# A helical minibinder at the surface of a Moraxella YraN family protein

The surface that the binder covers on this Moraxella YraN family protein consists of one face of a helix near the N-terminus, a loop near the C-terminus and a lysine on a strand. The binder has 68 residues and meets this surface with two helices. All structures and outcomes here are computed predictions, and no binding has been measured.

Target sequence: MPILADTKTAKQKMGDFYEMQACQLFIRQGLRVCQTNYVVAGVGEIDIIAEHHQLVRGRQQSCLVFAEVRSRKAGRYADALASVTPAKQRKIIQSAECFLQQNPQYQDWACRFDVVGFVIDYQGVVLSCDWIENAFLAE

Starting binder sequence: MKLSDMTEEQLLELHYIFNRGAMKAVDELYEKNPSMTEESREALKDELIELIAAIFYDIMKEVRRRNQ

This is the structural model for those sequences.
Amino acid sequence: MPILADTKTAKQKMGDFYEMQACQLFIRQGLRVCQTNYVVAGVGEIDIIAEHHQLVRGRQQSCLVFAEVRSRKAGRYADALASVTPAKQRKIIQSAECFLQQNPQYQDWACRFDVVGFVIDYQGVVLSCDWIENAFLAE
Amino acid sequence: MKLSDMTEEQLLELHYIFNRGAMKAVDELYEKNPSMTEESREALKDELIELIAAIFYDIMKEVRRRNQ
Repeated sequence: MPILADTKTAKQKMGDFYEMQACQLFIRQGLRVCQTNYVVAGVGEIDIIAEHHQLVRGRQQSCLVFAEVRSRKAGRYADALASVTPAKQRKIIQSAECFLQQNPQYQDWACRFDVVGFVIDYQGVVLSCDWIENAFLAE
Repeated sequence: MKLSDMTEEQLLELHYIFNRGAMKAVDELYEKNPSMTEESREALKDELIELIAAIFYDIMKEVRRRNQ
């Protein structure tokens, strides 16, 4: 039913708006976005799941990226990684494990957890974006 | 020109213009009403930023749908 698809709150839509911008950043940098807003009921959620293919010393290395998107107003003291608490990190890690169980094609892939942080001015404009690769580790 | 004719860059520029207008309007309201607190001014700005972003989320989804 289309009405159920429109039940998002304004706060949820705002978060999704900045997630759309993070996906554009990933695509511009050559990542393949696989899924957004992956939810595991009772466990957690992952904002963006993407494949990152790189040539390292002439060899292709492929990595599955699990990314959390954060935003904050300019002038507040906070970094994007600090805003992703240990409890949130654990939920992201647990959700990634569920994703891997459901997607065995990634069984042998390296995985990493990234944080994309936007700094926003009082006019709603993104002033800067910090993409922190390997922001935290599983285990 | 319809919204669906706008590029994503143009839509982000429009988002900026809307937020700037809203912030200016709140400041004018508070200048005319000196009994209203600075805390309430900031709270109102935060609420409007959230709602405008939500509107632009819906706009971008609709533009993408029309251009499929």

The target helix presents a nonpolar patch of A10, M14, F17 and M20, bordered by K11, K13, D16 and Q21. The loop contributes Q123, G124 and V125, and the strand K73. Initially, the binder's first helix spans F17 and the loop, while its second lies along the target helix. Each round modifies the best design so far and is compared with it.

## The target helix and its flanks

Round 1 combines E50D and Y57I. Binder E50 rests against target A10, K11 and M14, while Y57 hydrogen-bonds to target K8 and covers K13, D16, F17 and M20. The variant should bind far less tightly than the starting design, which is retained. No reliable binding arrangement emerges. Aspartate shortens the reach of one side chain and isoleucine removes the ring and hydroxyl of the other, so either could be responsible.

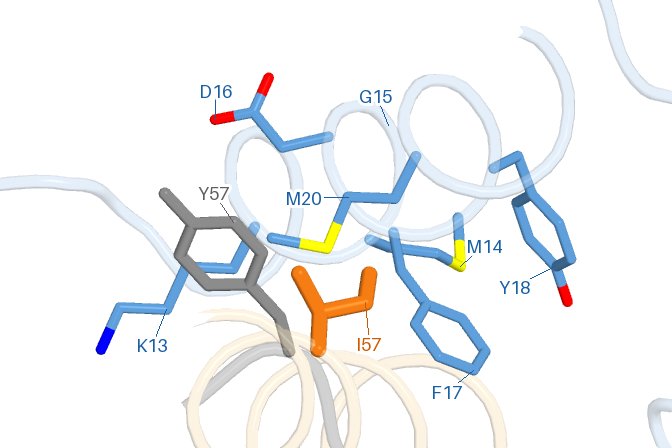
Y57I, with the variant overlaid on the earlier pose near target K13, D16, F17 and M20; the old side chain is gray, the new one orange and target residues blue. Dashes in these pictures mark polar contacts in a single prediction; the text goes by what most predictions agree on, which may be fewer bonds.

Round 2 introduces E8D and Y16D. Binder E8 only grazes target Q24, and Y16 lies against V125. The prediction is that this variant binds more strongly than the starting design, and it becomes the best design so far. Binder D8 now packs against Q24 and hydrogen-bonds to it, while D16 still touches V125. Elsewhere, binder I49 gains contact with Q123, and A53 with F17. The smaller side chains may let the helices settle closer, although their contributions cannot be separated.

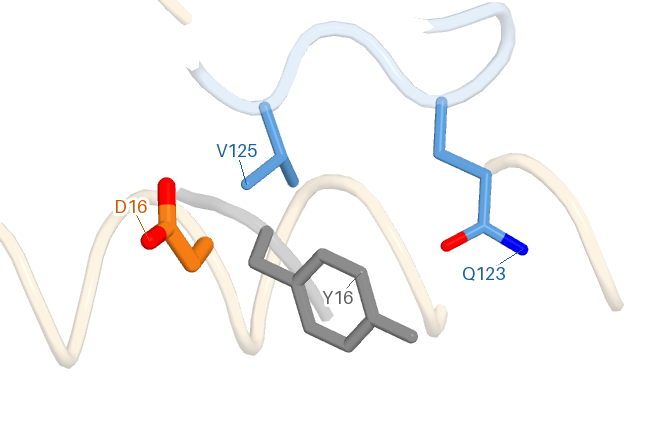
Y16D beside target Q123 and V125.

Round 3 pairs A54V with F56M. Binder A54 sits against target A10 and K13, and F56 against F17. Introduced into the best design so far, the pair produces a large predicted loss in binding and is dropped. The model cannot place the binder with confidence. Branched valine may crowd the space that alanine fills, or flexible methionine may substitute poorly for a ring against F17.

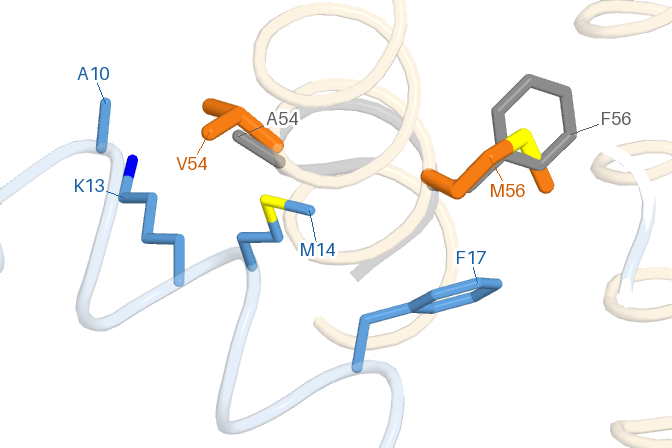
A54V and F56M near target A10, K13, M14 and F17.

Round 4 tests A53P alone, where the binder's alanine touches target M14 and F17. This variant should bind much less tightly than the best design so far and is discarded. Its position on the target is uncertain. Proline lacks a backbone amide hydrogen and probably distorts the second helix in the middle of its binding face.

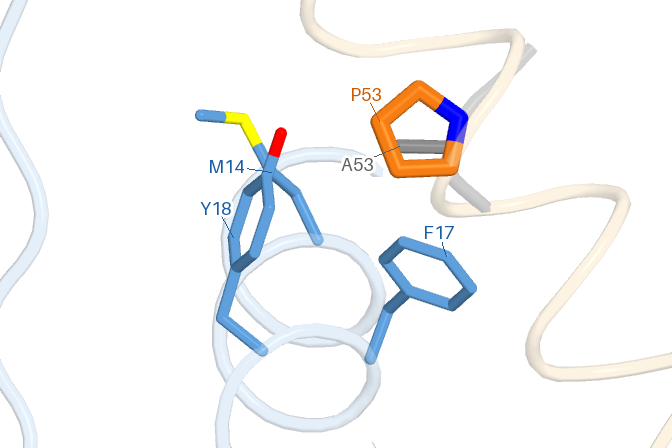
A53P beside target M14, F17 and Y18.

Round 5 makes R20Y and Y57E. Binder R20 brushes target Q123 and V125, while Y57 reaches K8 and spreads over K13, D16, F17 and M20. The variant appears in the model to bind far less strongly, so neither replacement is kept. No dependable complex is obtained. Glutamate would put a negative charge near the nonpolar patch and the target's own D16, a plausible penalty, but the new tyrosine may also interfere.

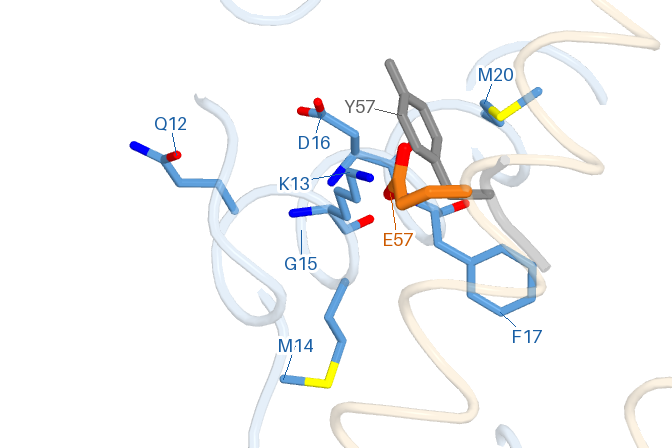
Y57E, with the variant overlaid on the earlier pose near target K13, D16, F17 and M20.

Round 6 joins S4K to H15F. Binder S4 lies in a loop without lasting target contact, whereas H15 leans on target F17. Together the replacements produce a large computed loss in binding and are set aside. The binder has no well-defined placement. Its location makes H15F the likelier cause, perhaps because phenylalanine is larger and lacks histidine's polar nitrogens, but S4K is not excluded.

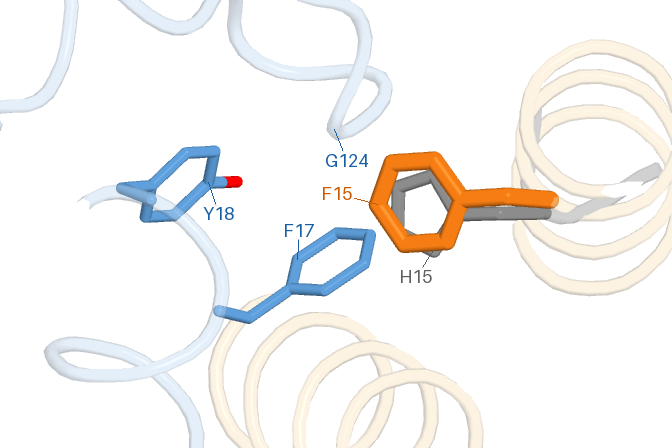
H15F near target F17, Y18 and G124.

Round 7 comprises D8E and F56L. Binder D8 hydrogen-bonds to target Q24, and F56 contacts F17. The variant should bind much less tightly than the best design so far, which stays in place. No trustworthy arrangement is found. Since the starting design accommodates E8, suspicion falls on leucine, which cannot reproduce an aromatic contact, though losing the bond to Q24 could contribute.

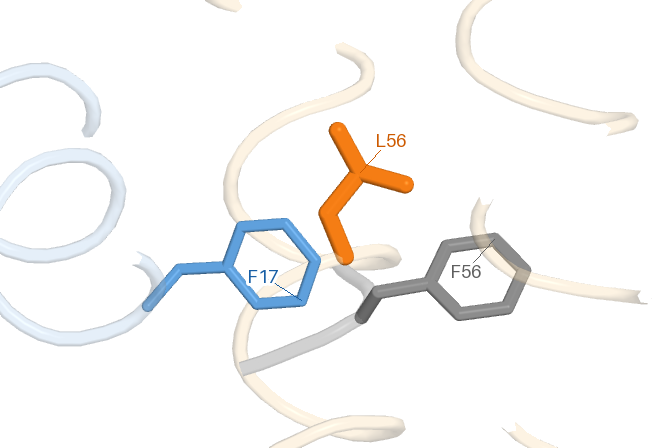
F56L, with the variant overlaid on the earlier pose beside target F17.

Round 8 applies E50Q and Y57N. Binder E50 contacts target A10, K11 and M14, and Y57 covers the stretch from K13 to M20 while bonding to K8. Binding is predicted to be far weaker, and the pair is abandoned. The model settles on no clear complex. Glutamine removes a charge near target K11, and asparagine offers little nonpolar surface. All tested replacements of Y57 fare badly, consistent with a need for its ring, but each comes with another change.

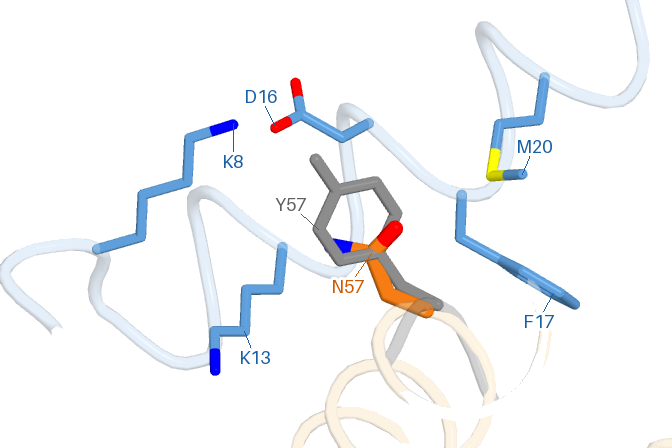
Y57N, with the variant overlaid on the earlier pose near target K8, K13, D16, F17 and M20.

## The target loop and the binder's periphery

Round 9 examines D16W alone, at the binder position touching target V125. Introduced into the best design so far, it produces a large predicted loss in binding and is not retained. The binder cannot be positioned reliably. Tryptophan may be too bulky beside the loop, although the starting tyrosine shows that a ring can be accommodated here.

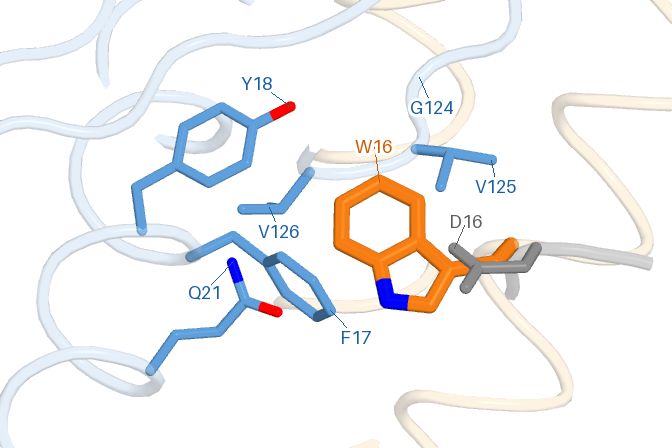
D16W among target F17, Y18, Q21, G124, V125 and V126.

Round 10 introduces A43D in the binder's second helix, where the alanine has no persistent target contact. The variant should bind more tightly than the best design so far, and takes its place. The aspartate makes no persistent contact either, so the contacts leave the gain unexplained. A longer-range attraction to the target's lysines is one possibility.

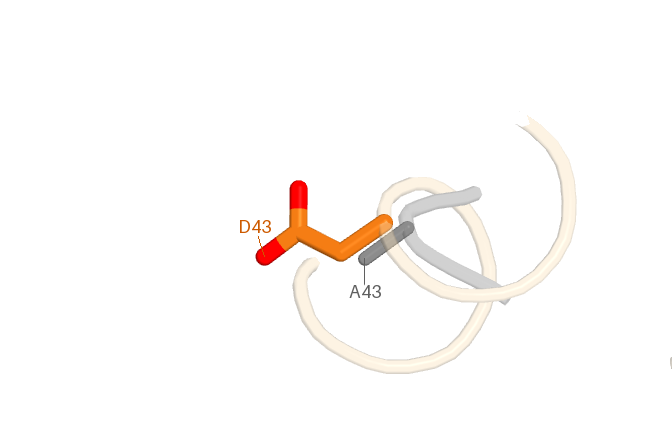
A43D, with no target residue close enough to be drawn.

Round 11 combines H15K and A53P. Binder H15 touches target F17, and A53 touches M14 and F17. The modelled variant seems to bind far less strongly and is not carried forward. Its placement is unresolved. Proline alone has this effect in round 4, so the result says little about the lysine.

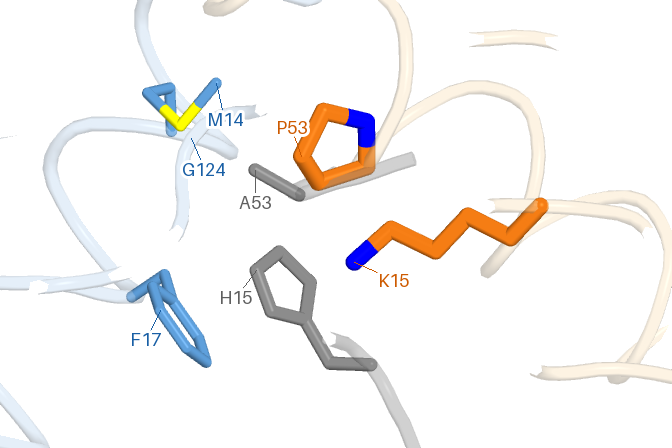
A53P and H15K near target M14, F17 and G124.

Round 12 brings together L12Q and D16L. Binder L12 rests on target F17 and Q21, and D16 on V125. The pair produces a large computed loss in binding, leaving the best design so far unchanged. No credible arrangement results. Glutamine may weaken the nonpolar cover of F17, while leucine removes a charge that may suit the edge of the interface.

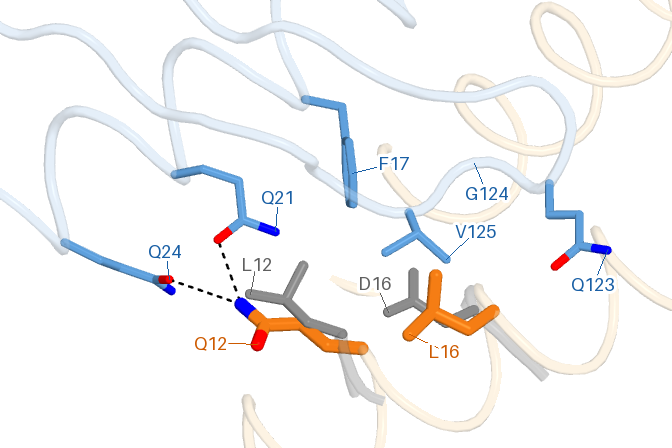
L12Q and D16L near target F17, Q21, Q24 and V125.

Round 13 makes T7S in a binder loop and R66L near the end of the second helix. Neither original residue touches the target consistently. This variant should bind more tightly than the best design so far, and both replacements are adopted. The new residues also lack consistent target contacts, so the interface offers no explanation, and neither can be credited individually.

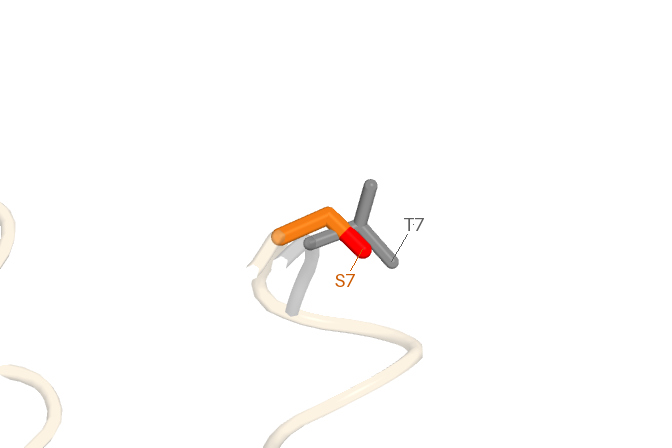
T7S, with no target residue near enough to be shown.

Round 14 pairs N19S with M23T. Binder N19 at this stage hydrogen-bonds to the backbone of target Q123 and G124, and M23 lies against Q123. The variant is predicted to bind more strongly and becomes the best design so far. S19 keeps the backbone bond to Q123, and T23 both packs against Q123 and hydrogen-bonds to it. Binder R20 also gains a firmer contact with V125. Short hydroxyl-bearing side chains probably allow a close polar fit to the loop, though the gain belongs to the pair.

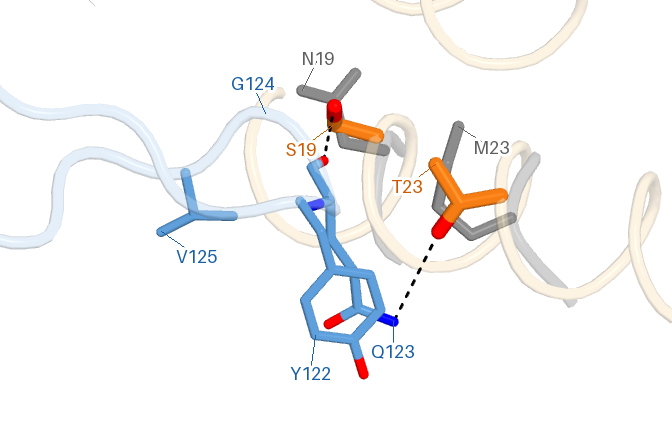
N19S and M23T beside target Y122, Q123, G124 and V125.

## Across the loop and the helix

Round 15 tests D16F and A54W. Binder D16 contacts target V125, while A54 faces A10 and K13. Introduced together, they produce a large predicted loss in binding and are discarded. The complex is poorly defined. Tryptophan probably cannot fit where alanine meets the target helix, in keeping with the valine result, but phenylalanine may share the blame.

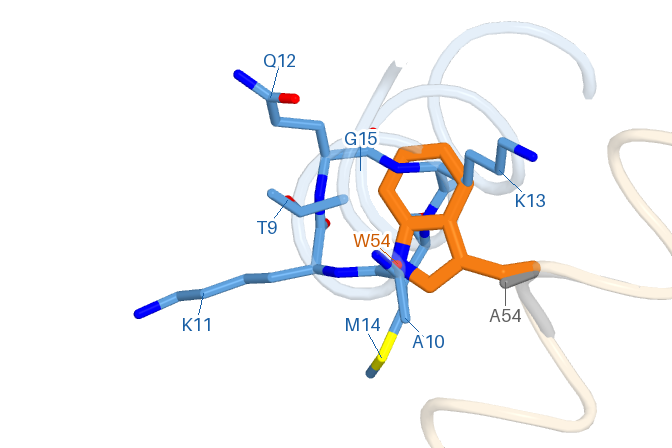
A54W, with the variant overlaid on the earlier pose near target A10, K11, K13 and M14.

Round 16 combines H15K and T23M. Binder H15 rests on target F17, and T23 packs against and hydrogen-bonds to Q123. The variant should bind far less tightly than the best design so far and is not kept. K15 still touches F17 and adds a hydrogen bond to the G124 backbone, while M23 touches Q123 without bonding to it. Binder F56 and M60 both lose contact with F17. The new bond apparently cannot offset these losses, which neither replacement can be assigned alone.

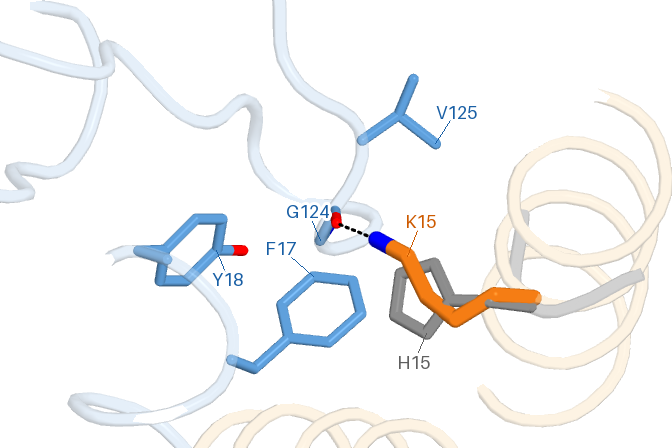
H15K near target F17, Y18, G124 and V125.

## The complete interface

The best design overall comes from round 14 and carries T7S, E8D, Y16D, N19S, M23T, A43D and R66L. It is predicted to bind far better than the starting design, with a confidently modelled interface.

Final binder sequence: MKLSDMSDEQLLELHDIFSRGATKAVDELYEKNPSMTEESREDLKDELIELIAAIFYDIMKEVRRLNQ

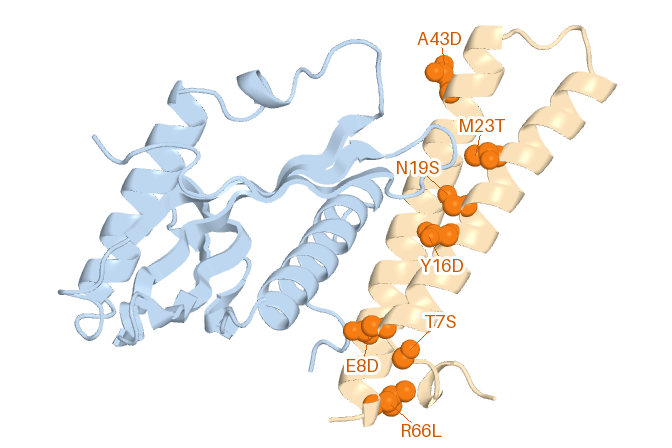
The whole final complex, with the target pale blue, the binder pale orange and side chains that differ from the start as orange spheres.

The predictions favor a binder that encloses target F17 with L12, H15, A53, F56, Y57 and M60, a largely nonpolar set including aromatic rings at 56 and 57. Binder Y57, M60 and R64 also cover target M20. Where the helices meet, they favor alanine at binder positions 53 and 54, with E50 lying across target A10, K11 and M14. Binder D46 and D58 form salt bridges to target K73 and K13, although neither is varied here.

At the target loop, the predictions favor short polar side chains: binder D16 beside V125, and S19 and T23 bonded to Q123, supported by packing from R20 and I49. They argue against proline at binder position 53 and tryptophan at 16, each tested alone. Paired replacements suggest, less firmly, avoiding bulk at 54, shortening or neutralizing E50, and removing the rings that surround target F17.